The target is the bacterial HTH-type transcriptional repressor AseR.

Target sequence: MAHITFTETVTIHQALSDPLRILIMRLLMERELCVCELVRALEEPQYKVSRHLAVLKNAGLVRDWREGTWMHYELAPTLPETWMAALRALMAVWDTQTEIQATLWRLHQRADRKPGEAVGCCKE

Starting nanobody, numbered sequentially along the chain: QVQLQESGGGLVQAGGSLRLSCAVSGITVSDLSSYWYRQAPGKQRELVAIIGLNGFTLYADSAKGRFTISRDNTKNTVYLQMDNLKPEDTAVYYCNAGDLGGEYWGQGTQVTVSS

Predicted starting complex, target first:
């Protein structure tokens, strides 16, 4: 288990002290997502989402990777289980908020995907 | 080898209730998000309800307060309780499971609400 220092703990709290970054974190707790899926669900400009993703990445909360031309983000697999448990508890609090619920709804509302269709990041 | 089998649809009078069931086999239902969609003739399929991995539930505005999605892990089954049904609820209802509108679909069950 990776050990997070006290300074790193403060950085994580600072990264979570923003409405858009809380929304991003909540979406990534569902699954890994590409930037355009985040942009669509958040209804924010890509440059703004990307800037906030950089803050989360620098705090060690998320990681990125490239698949072809697409950037993907997920919760950092190096986060200790104690922090994952804390995030799951925060998620229960966050999910009471109308903004969180609306954003989750938009993320999950992909009803026009056909069975067997390849999942293309930013395809729509 | 994952299969979803819906049941519980039918004809009901306005104001009545139905409970839809979605029996899941081949995978543990609590490992996936589950969804109910519906599609009325000539309309796009619309998301009606979500139950997520941690048990959170969300509903379309048209369903709030009348519909309840739930999961029974011992029966590996997802439910949609539909109360105070209205003619505009008439549609084929589909169970769906998986990641973000999921790769697994049931065949659909017809719900018809008469006035």
């Amino acid at each position: 288990m990776a050990h997070i220092t006290f300074t790193e703990t403060v950085t994580i709290h600072q990264a979570l002290s923003d409405p858009l970054r809380i929304l991003i974190m909540r979406l990534l707790m569902e699954r890994e997502l590409c930037v355009c899926e985040l942009v669509r669900a958040l209804e924010e400009p890509q440059y703004k989402v990307s800037r906030h993703l950089a803050v989360l990445k620098n705090a060690g909360l998320v990681r990125d990777w490239r698949e072809g031309t697409w950037m993907h983000y997920e919760l950092a697999p190096t986060l200790p289980e104690t922090w994952m448990a804390a995030l799951r508890a925060l998620m229960a609090v966050w999910d009471t908020q109308t903004e969180i619920q609306a954003t989750l709804w938009r993320l999950h509302q992909r009803a026009d995907r056909k069975p067997g269709e390849a999942v293309g990041c930013c395809k729509e | 080898q994952v299969q979803l089998q819906e049941s519980g649809g039918g004809l009901v009078q306005a104001g009545g209730s139905l409970r839809l069931s979605c029996a899941v086999s081949g995978i543990t239902v609590s490992d996936l998000s589950s969804y109910w969609y519906r599609q009325a003739p000539g309309k796009q399929r619309e998301l009606v309800a979500i139950i997520g991995l941690n048990g959170f539930t969300l509903y379309a505005d048209s369903a709030k307060g009348r519909f309840t999605i739930s999961r029974d892990n011992t029966k590996n089954t997802v439910y949609l309780q539909m109360d105070n049904l209205k003619p505009e609820d008439t549609a084929v209802y589909y169970c769906n499971a998986g990641d973000l509108g999921g790769e697994y679909w049931g065949q659909g069950t017809q719900v018809t609400v008469s006035s």

All structures and outcomes here are computed predictions, not laboratory measurements.

## Positions 56 and 58

The first variant put glycine in place of Phe56 and glutamine in place of Leu58, in the binder's CDR2. Phe56 had rested against target Leu104, and Leu58 against target Gln101 and Trp105. Predicted binding was far worse than that of the starting design. No reliable pose emerged, perhaps because two hydrophobic contacts were disturbed at once.

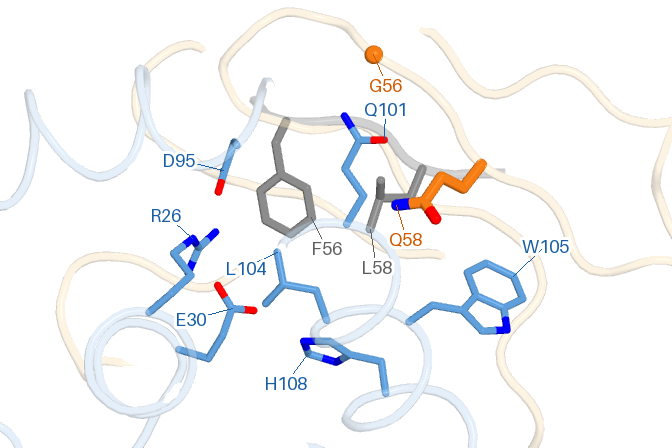
Gly56 and Gln58 near target Gln101, Leu104 and Trp105, with old side chains gray, new ones orange and target residues blue. Here and below, any dashes link polar atoms that lie close in one sampled model; the text follows the consensus of the predictions, so the two can differ.

## Position 54

Lysine went in place of Asn54, a CDR2 residue with no consistent target contact. For predicted binding, this was detrimental. Lys54 reached target Ala92, but its charge found no partner, which may explain the cost.

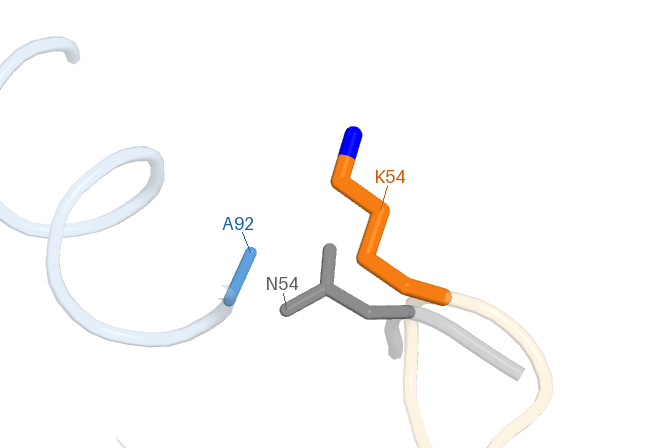
Lysine in place of Asn54 near target Ala92, with the old binder overlaid on the new pose.

## Positions 35 and 54

Glycine went in place of Tyr35 in CDR1, and serine in place of Asn54. Tyr35 had lain against target His108 and hydrogen-bonded to it. With both applied, binding was expected to strengthen, and this variant became the current lead.

Gly35 lost the histidine contact, but the pose shifted: Ser54 hydrogen-bonded to target Asp95, and binder Ser33 to target Glu30. Hydroxyls pair well with carboxylates, so these bonds may have outweighed the loss, though neither substitution could be credited alone.

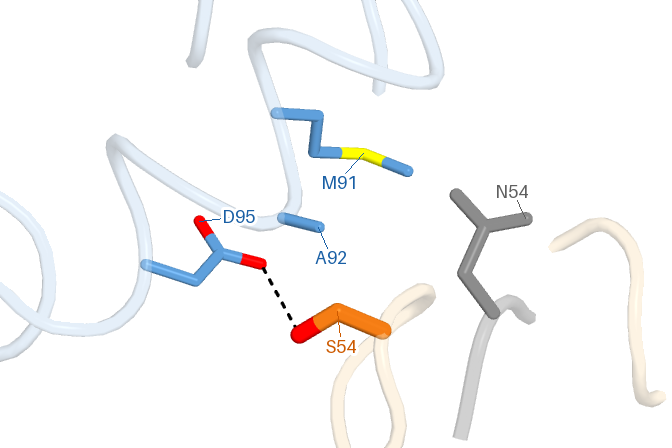
Serine in place of Asn54, with target Met91, Ala92 and Asp95.

## Positions 32 and 54

Valine went in place of Leu32, which had no stable target contact from CDR1, and tyrosine in place of Ser54, the partner of target Asp95. Modelled binding was worse than the current lead's. Val32 also stayed clear of the target. Tyr54 met target Arg88, Met91 and Ala92 and hydrogen-bonded to the Arg88 backbone, but the Asp95 bond was gone and binder Phe56 left target Gln101. The ring probably fitted less well than serine.

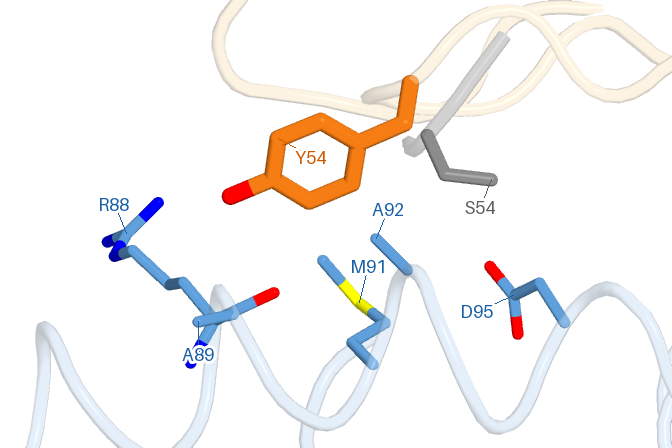
Tyrosine in place of Ser54, with target Arg88, Met91, Ala92 and Asp95.

## Positions 33 and 54

Glycine in place of Ser33 and alanine in place of Ser54 removed the hydroxyls bonded to target Glu30 and Asp95. The predicted effect on binding was severely detrimental. Gly33 held no contact, and Ala54 only grazed target Ala92 and Asp95. At least one of those hydrogen bonds likely anchored the pose.

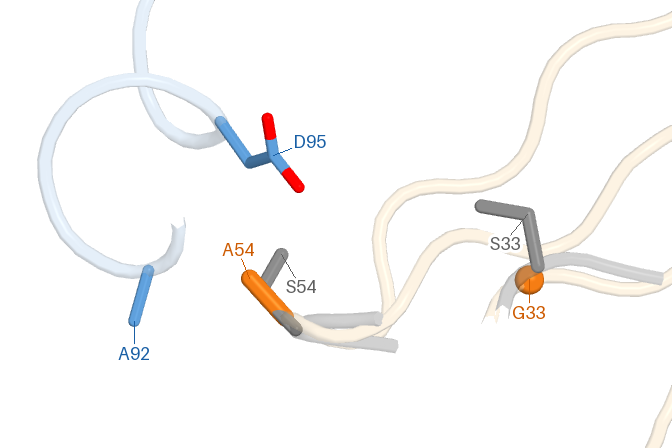
Ala54 and Gly33, with target Ala92 and Asp95 and the old binder overlaid on the new pose.

## Positions 52 and 98

Leucine went in place of Gly52 in CDR2, and serine in place of Gly98 in CDR3. Neither glycine had engaged the target consistently. Binding was predicted to strengthen, and both substitutions were carried into the current lead.

Leu52 took over the contact with target Leu104 from binder Phe56. Ser98 settled against target Arg31, and binder Leu100 reached target Leu75. Added hydrophobic burial, or stiffer loops with fewer glycines, could account for the joint gain.

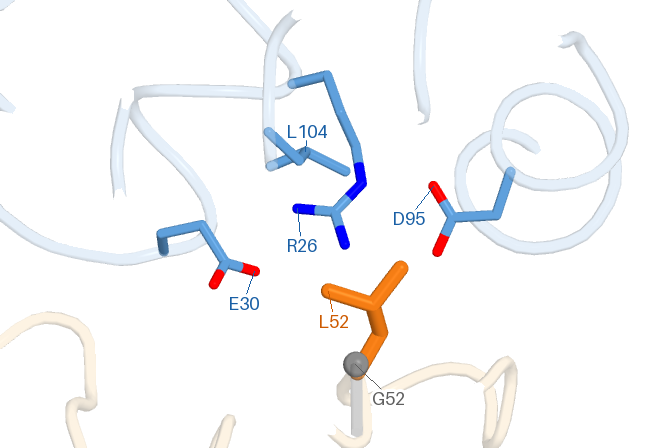
Leucine in place of Gly52, with target Arg26, Glu30, Asp95 and Leu104.

## Position 58

Glutamine in place of Leu58, which lay against target Gln101 and Trp105, was now tried alone. Computed binding was on par with the current lead's, so leucine stayed. Gln58 kept both contacts and hydrogen-bonded to the Gln101 backbone, perhaps offsetting its lower hydrophobicity. This cast suspicion on Gly56 in the first variant, although the pose had since changed.

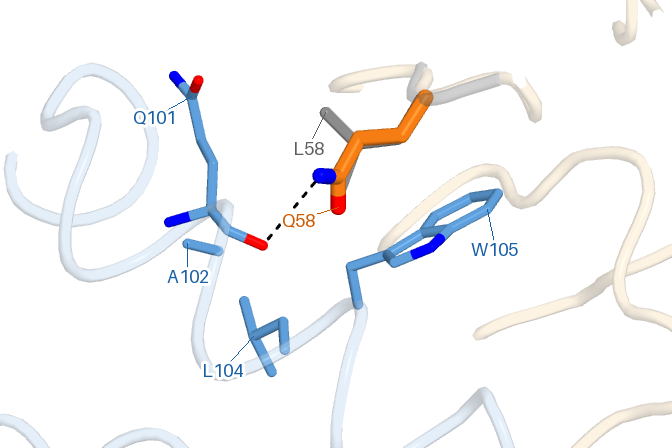
Glutamine in place of Leu58, with target Gln101, Leu104 and Trp105.

## Positions 56 and 100

Tyrosine went in place of Phe56, which now touched target Asp95, Thr96 and Gln101. Alanine went in place of Leu100, the CDR3 contact for target Met29 and Leu75. For predicted binding, the pair was neutral and was not kept. Tyr56 retained only Thr96, and binder Ser98 left target Arg31. A new main-chain hydrogen bond between Ala100 and target Glu32 may have compensated.

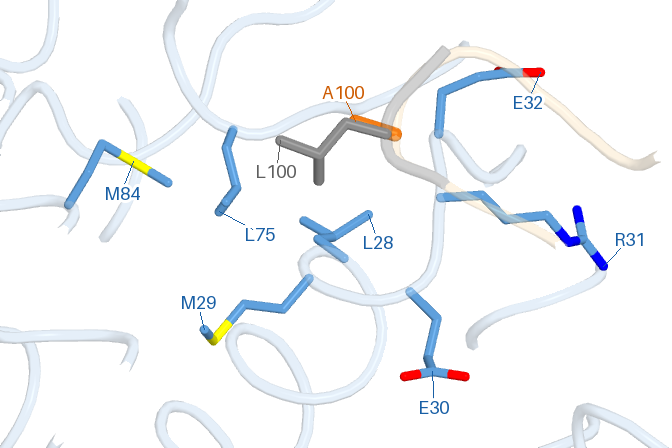
Alanine in place of Leu100, with target Met29, Glu32 and Leu75.

## Positions 53 and 99

Tyrosine went in place of both Leu53, which met target Met91 from CDR2, and Asp99, which brushed target Glu30 and Arg31 from CDR3. Binding was expected to persist unchanged, and the current lead stood. Tyr53 added target Arg88, and Tyr99 formed a backbone-to-backbone hydrogen bond with target Glu30, but binder Ser98 lost target Arg31. Gains and losses may have balanced.

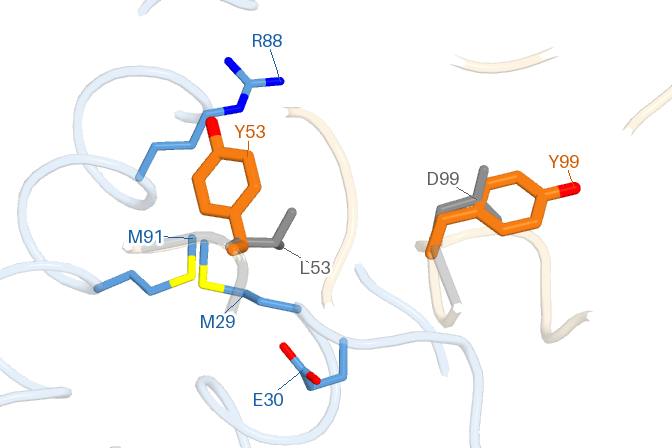
Tyr53 and Tyr99, with target Glu30, Arg88 and Met91.

## Positions 53 and 56

Tryptophan went in place of Leu53, beside target Met91, and threonine in place of Phe56, beside target Asp95, Thr96 and Gln101. Predicted binding matched the current lead's, and neither was adopted. Trp53 spanned target Arg88 and Met91, Thr56 only skimmed Asp95 and Gln101, and binder Leu52 gained Asp95. An aromatic ring at 56 seemed dispensable in this setting.

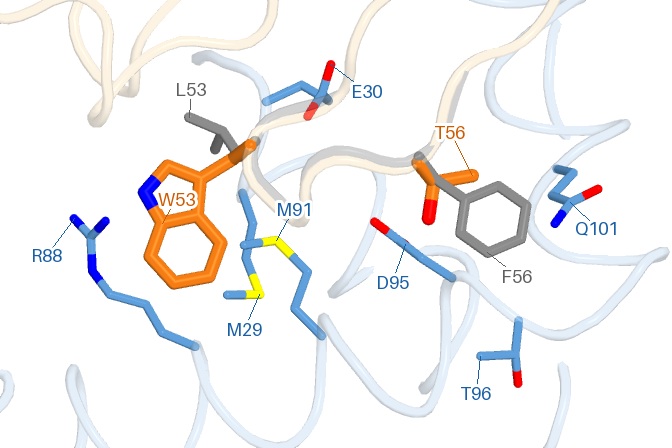
Trp53 and Thr56, with target Arg88, Met91, Asp95 and Gln101.

## Positions 52 and 58

Glutamine went in place of both Leu52, the partner of target Leu104, and Leu58, which touched target Gln101 and Trp105. For modelled binding, this was detrimental. Those contacts survived, and Gln58 again bonded to the Gln101 backbone. Since Gln58 alone had been neutral, Gln52 was the likely cause: a polar amide is a poor match for a leucine surface.

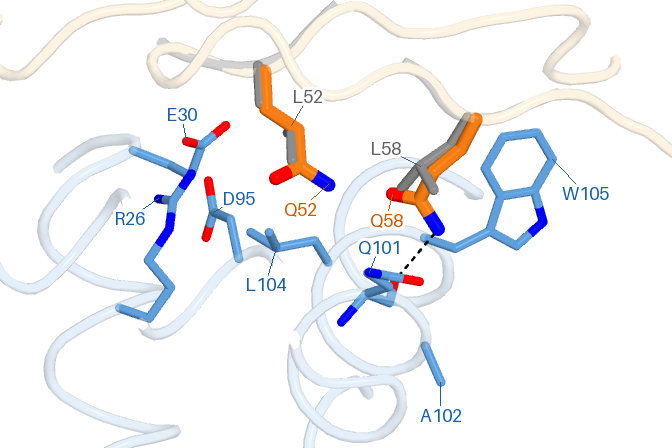
Gln52 and Gln58, with target Gln101, Leu104 and Trp105.

## Positions 56 and 59

Leucine went in place of both Phe56, against target Asp95, Thr96 and Gln101, and Tyr59, a CDR2 residue just within reach of target Trp105. Binding was predicted to hold steady, so the current lead remained. Leu56 kept Asp95 and Gln101, Leu59 stayed marginal, and the binder's own Trp105 met target Asp112. Leucine apparently covered enough of the ring's footprint.

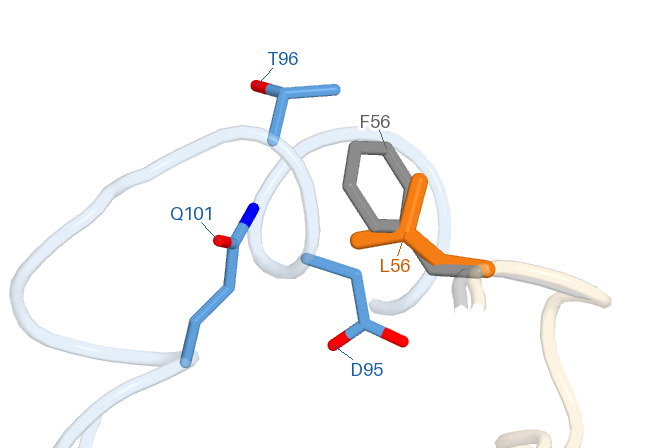
Leucine in place of Phe56, with target Asp95, Thr96 and Gln101.

## Position 32

Isoleucine went in place of Leu32, which had no lasting target contact. Expected binding was level with the current lead's, and leucine was retained. Ile32 made no lasting contact either, so this conservative swap probably left the interface alone.

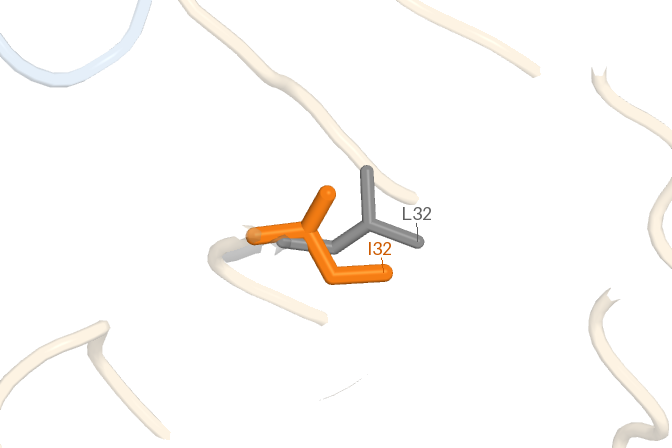
Isoleucine in place of Leu32, with no target residue near enough to draw.

## Position 99

Glutamate went in place of Asp99, at the fringe of target Glu30 and Arg31. For computed binding, the substitution was neutral and was set aside. Glu99 formed the same main-chain bond to Glu30 as Tyr99 had, suggesting that the side chain mattered little here.

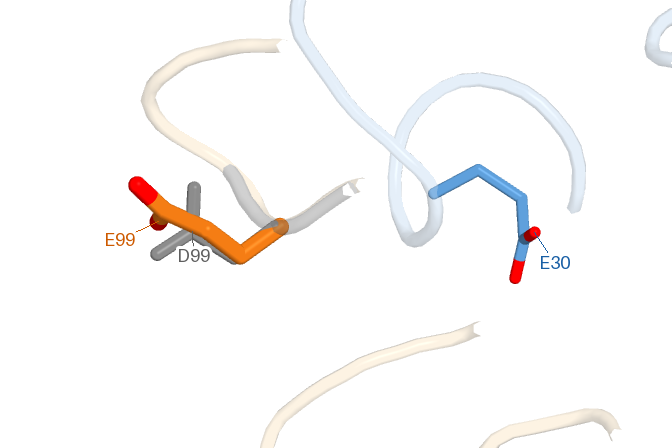
Glutamate in place of Asp99, with target Glu30.

## Position 59

Valine went in place of Tyr59, which lightly touched target Trp105. Binding was expected to stay about the same, and the current lead was unchanged. Val59 made equally faint contact, while binder Leu52 picked up target Asp95. As with leucine, the position seemed too peripheral to matter.

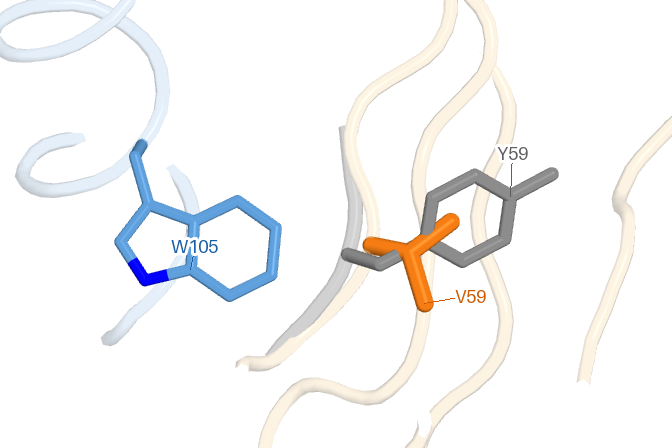
Valine in place of Tyr59, with target Trp105.

## Position 50

Glycine went in place of Ile50, a CDR2 residue nestled against target Trp105 and His108. Predicted binding fell below that of the current lead. Gly50 reached neither ring, so the substitution probably left a gap where a branched hydrophobic side chain had been buried.

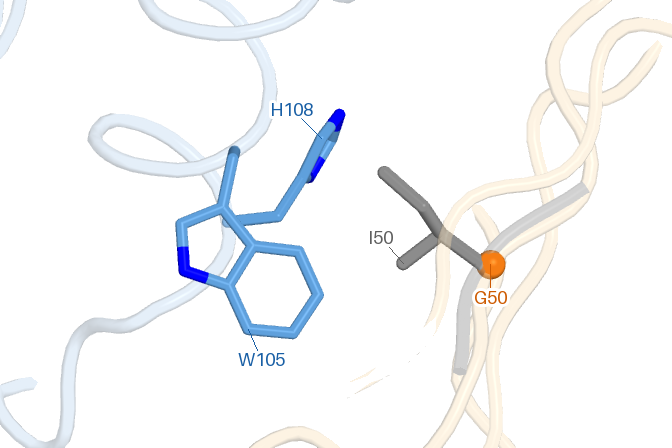
Glycine in place of Ile50, with target Trp105 and His108.

## Position 35

Arginine went in place of Gly35, which had no regular target contact. For predicted binding, this was beneficial, and the variant became the current lead.

Arg35 formed a salt bridge with target Glu30, and it lay against and hydrogen-bonded to target His108, as the original tyrosine had. Binder Glu103 also gained a salt bridge with target Arg31, and binder Leu52 touched target Asp95. Arginine's length and positive charge likely let it recover the histidine while pairing with the acid.

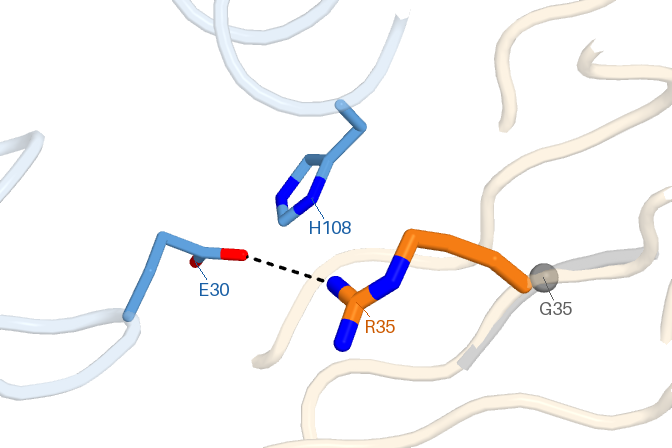
Arginine in place of Gly35, with target Glu30 and His108.

## The resulting design

This last lead was the best overall, with a confidently modelled interface and predicted binding far better than the start. It carried Arg35, Leu52, Ser54 and Ser98.

Final sequence: QVQLQESGGGLVQAGGSLRLSCAVSGITVSDLSSRWYRQAPGKQRELVAIILLSGFTLYADSAKGRFTISRDNTKNTVYLQMDNLKPEDTAVYYCNASDLGGEYWGQGTQVTVSS

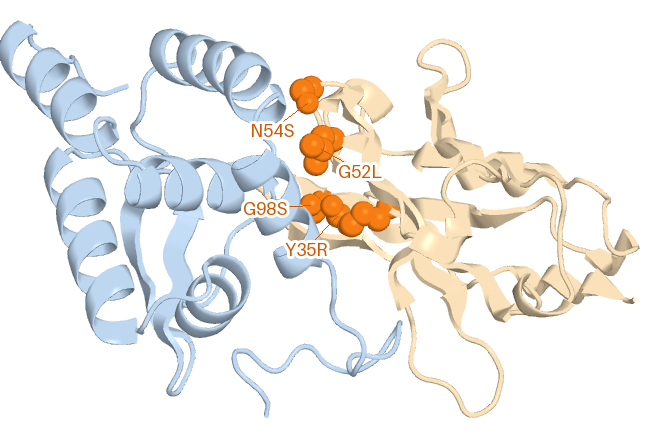
The final complex, with the target pale blue, the binder pale orange and the side chains that differ from the start as orange spheres.

## What the predictions favor

The predictions favored hydrophobic cover for the target helix bearing Leu104, Trp105 and His108. Binder Ile50 and Leu52 had the clearest support, with Leu47, Leu58 and Ala60 also lining target Trp105. The untested framework contacts extended further, with binder Tyr37 hydrogen-bonding to target Arg110 and the His108 backbone.

The target's charged residues called for complementary partners: a long, positive side chain at binder position 35 for Glu30, and small hydroxyls at 33 and 54 for Glu30 and Asp95. From CDR3, binder Ser98 and Glu103 engaged target Arg31, though neither was tested alone.

Binder positions 32, 53, 56, 58, 59, 99 and 100 each accepted some change, often in pairs, without predicted gain. The modelled results argued against glycine at 50, glutamine at 52, lysine or tyrosine at 54, removing both serine hydroxyls, and glycine at 56 combined with glutamine at 58.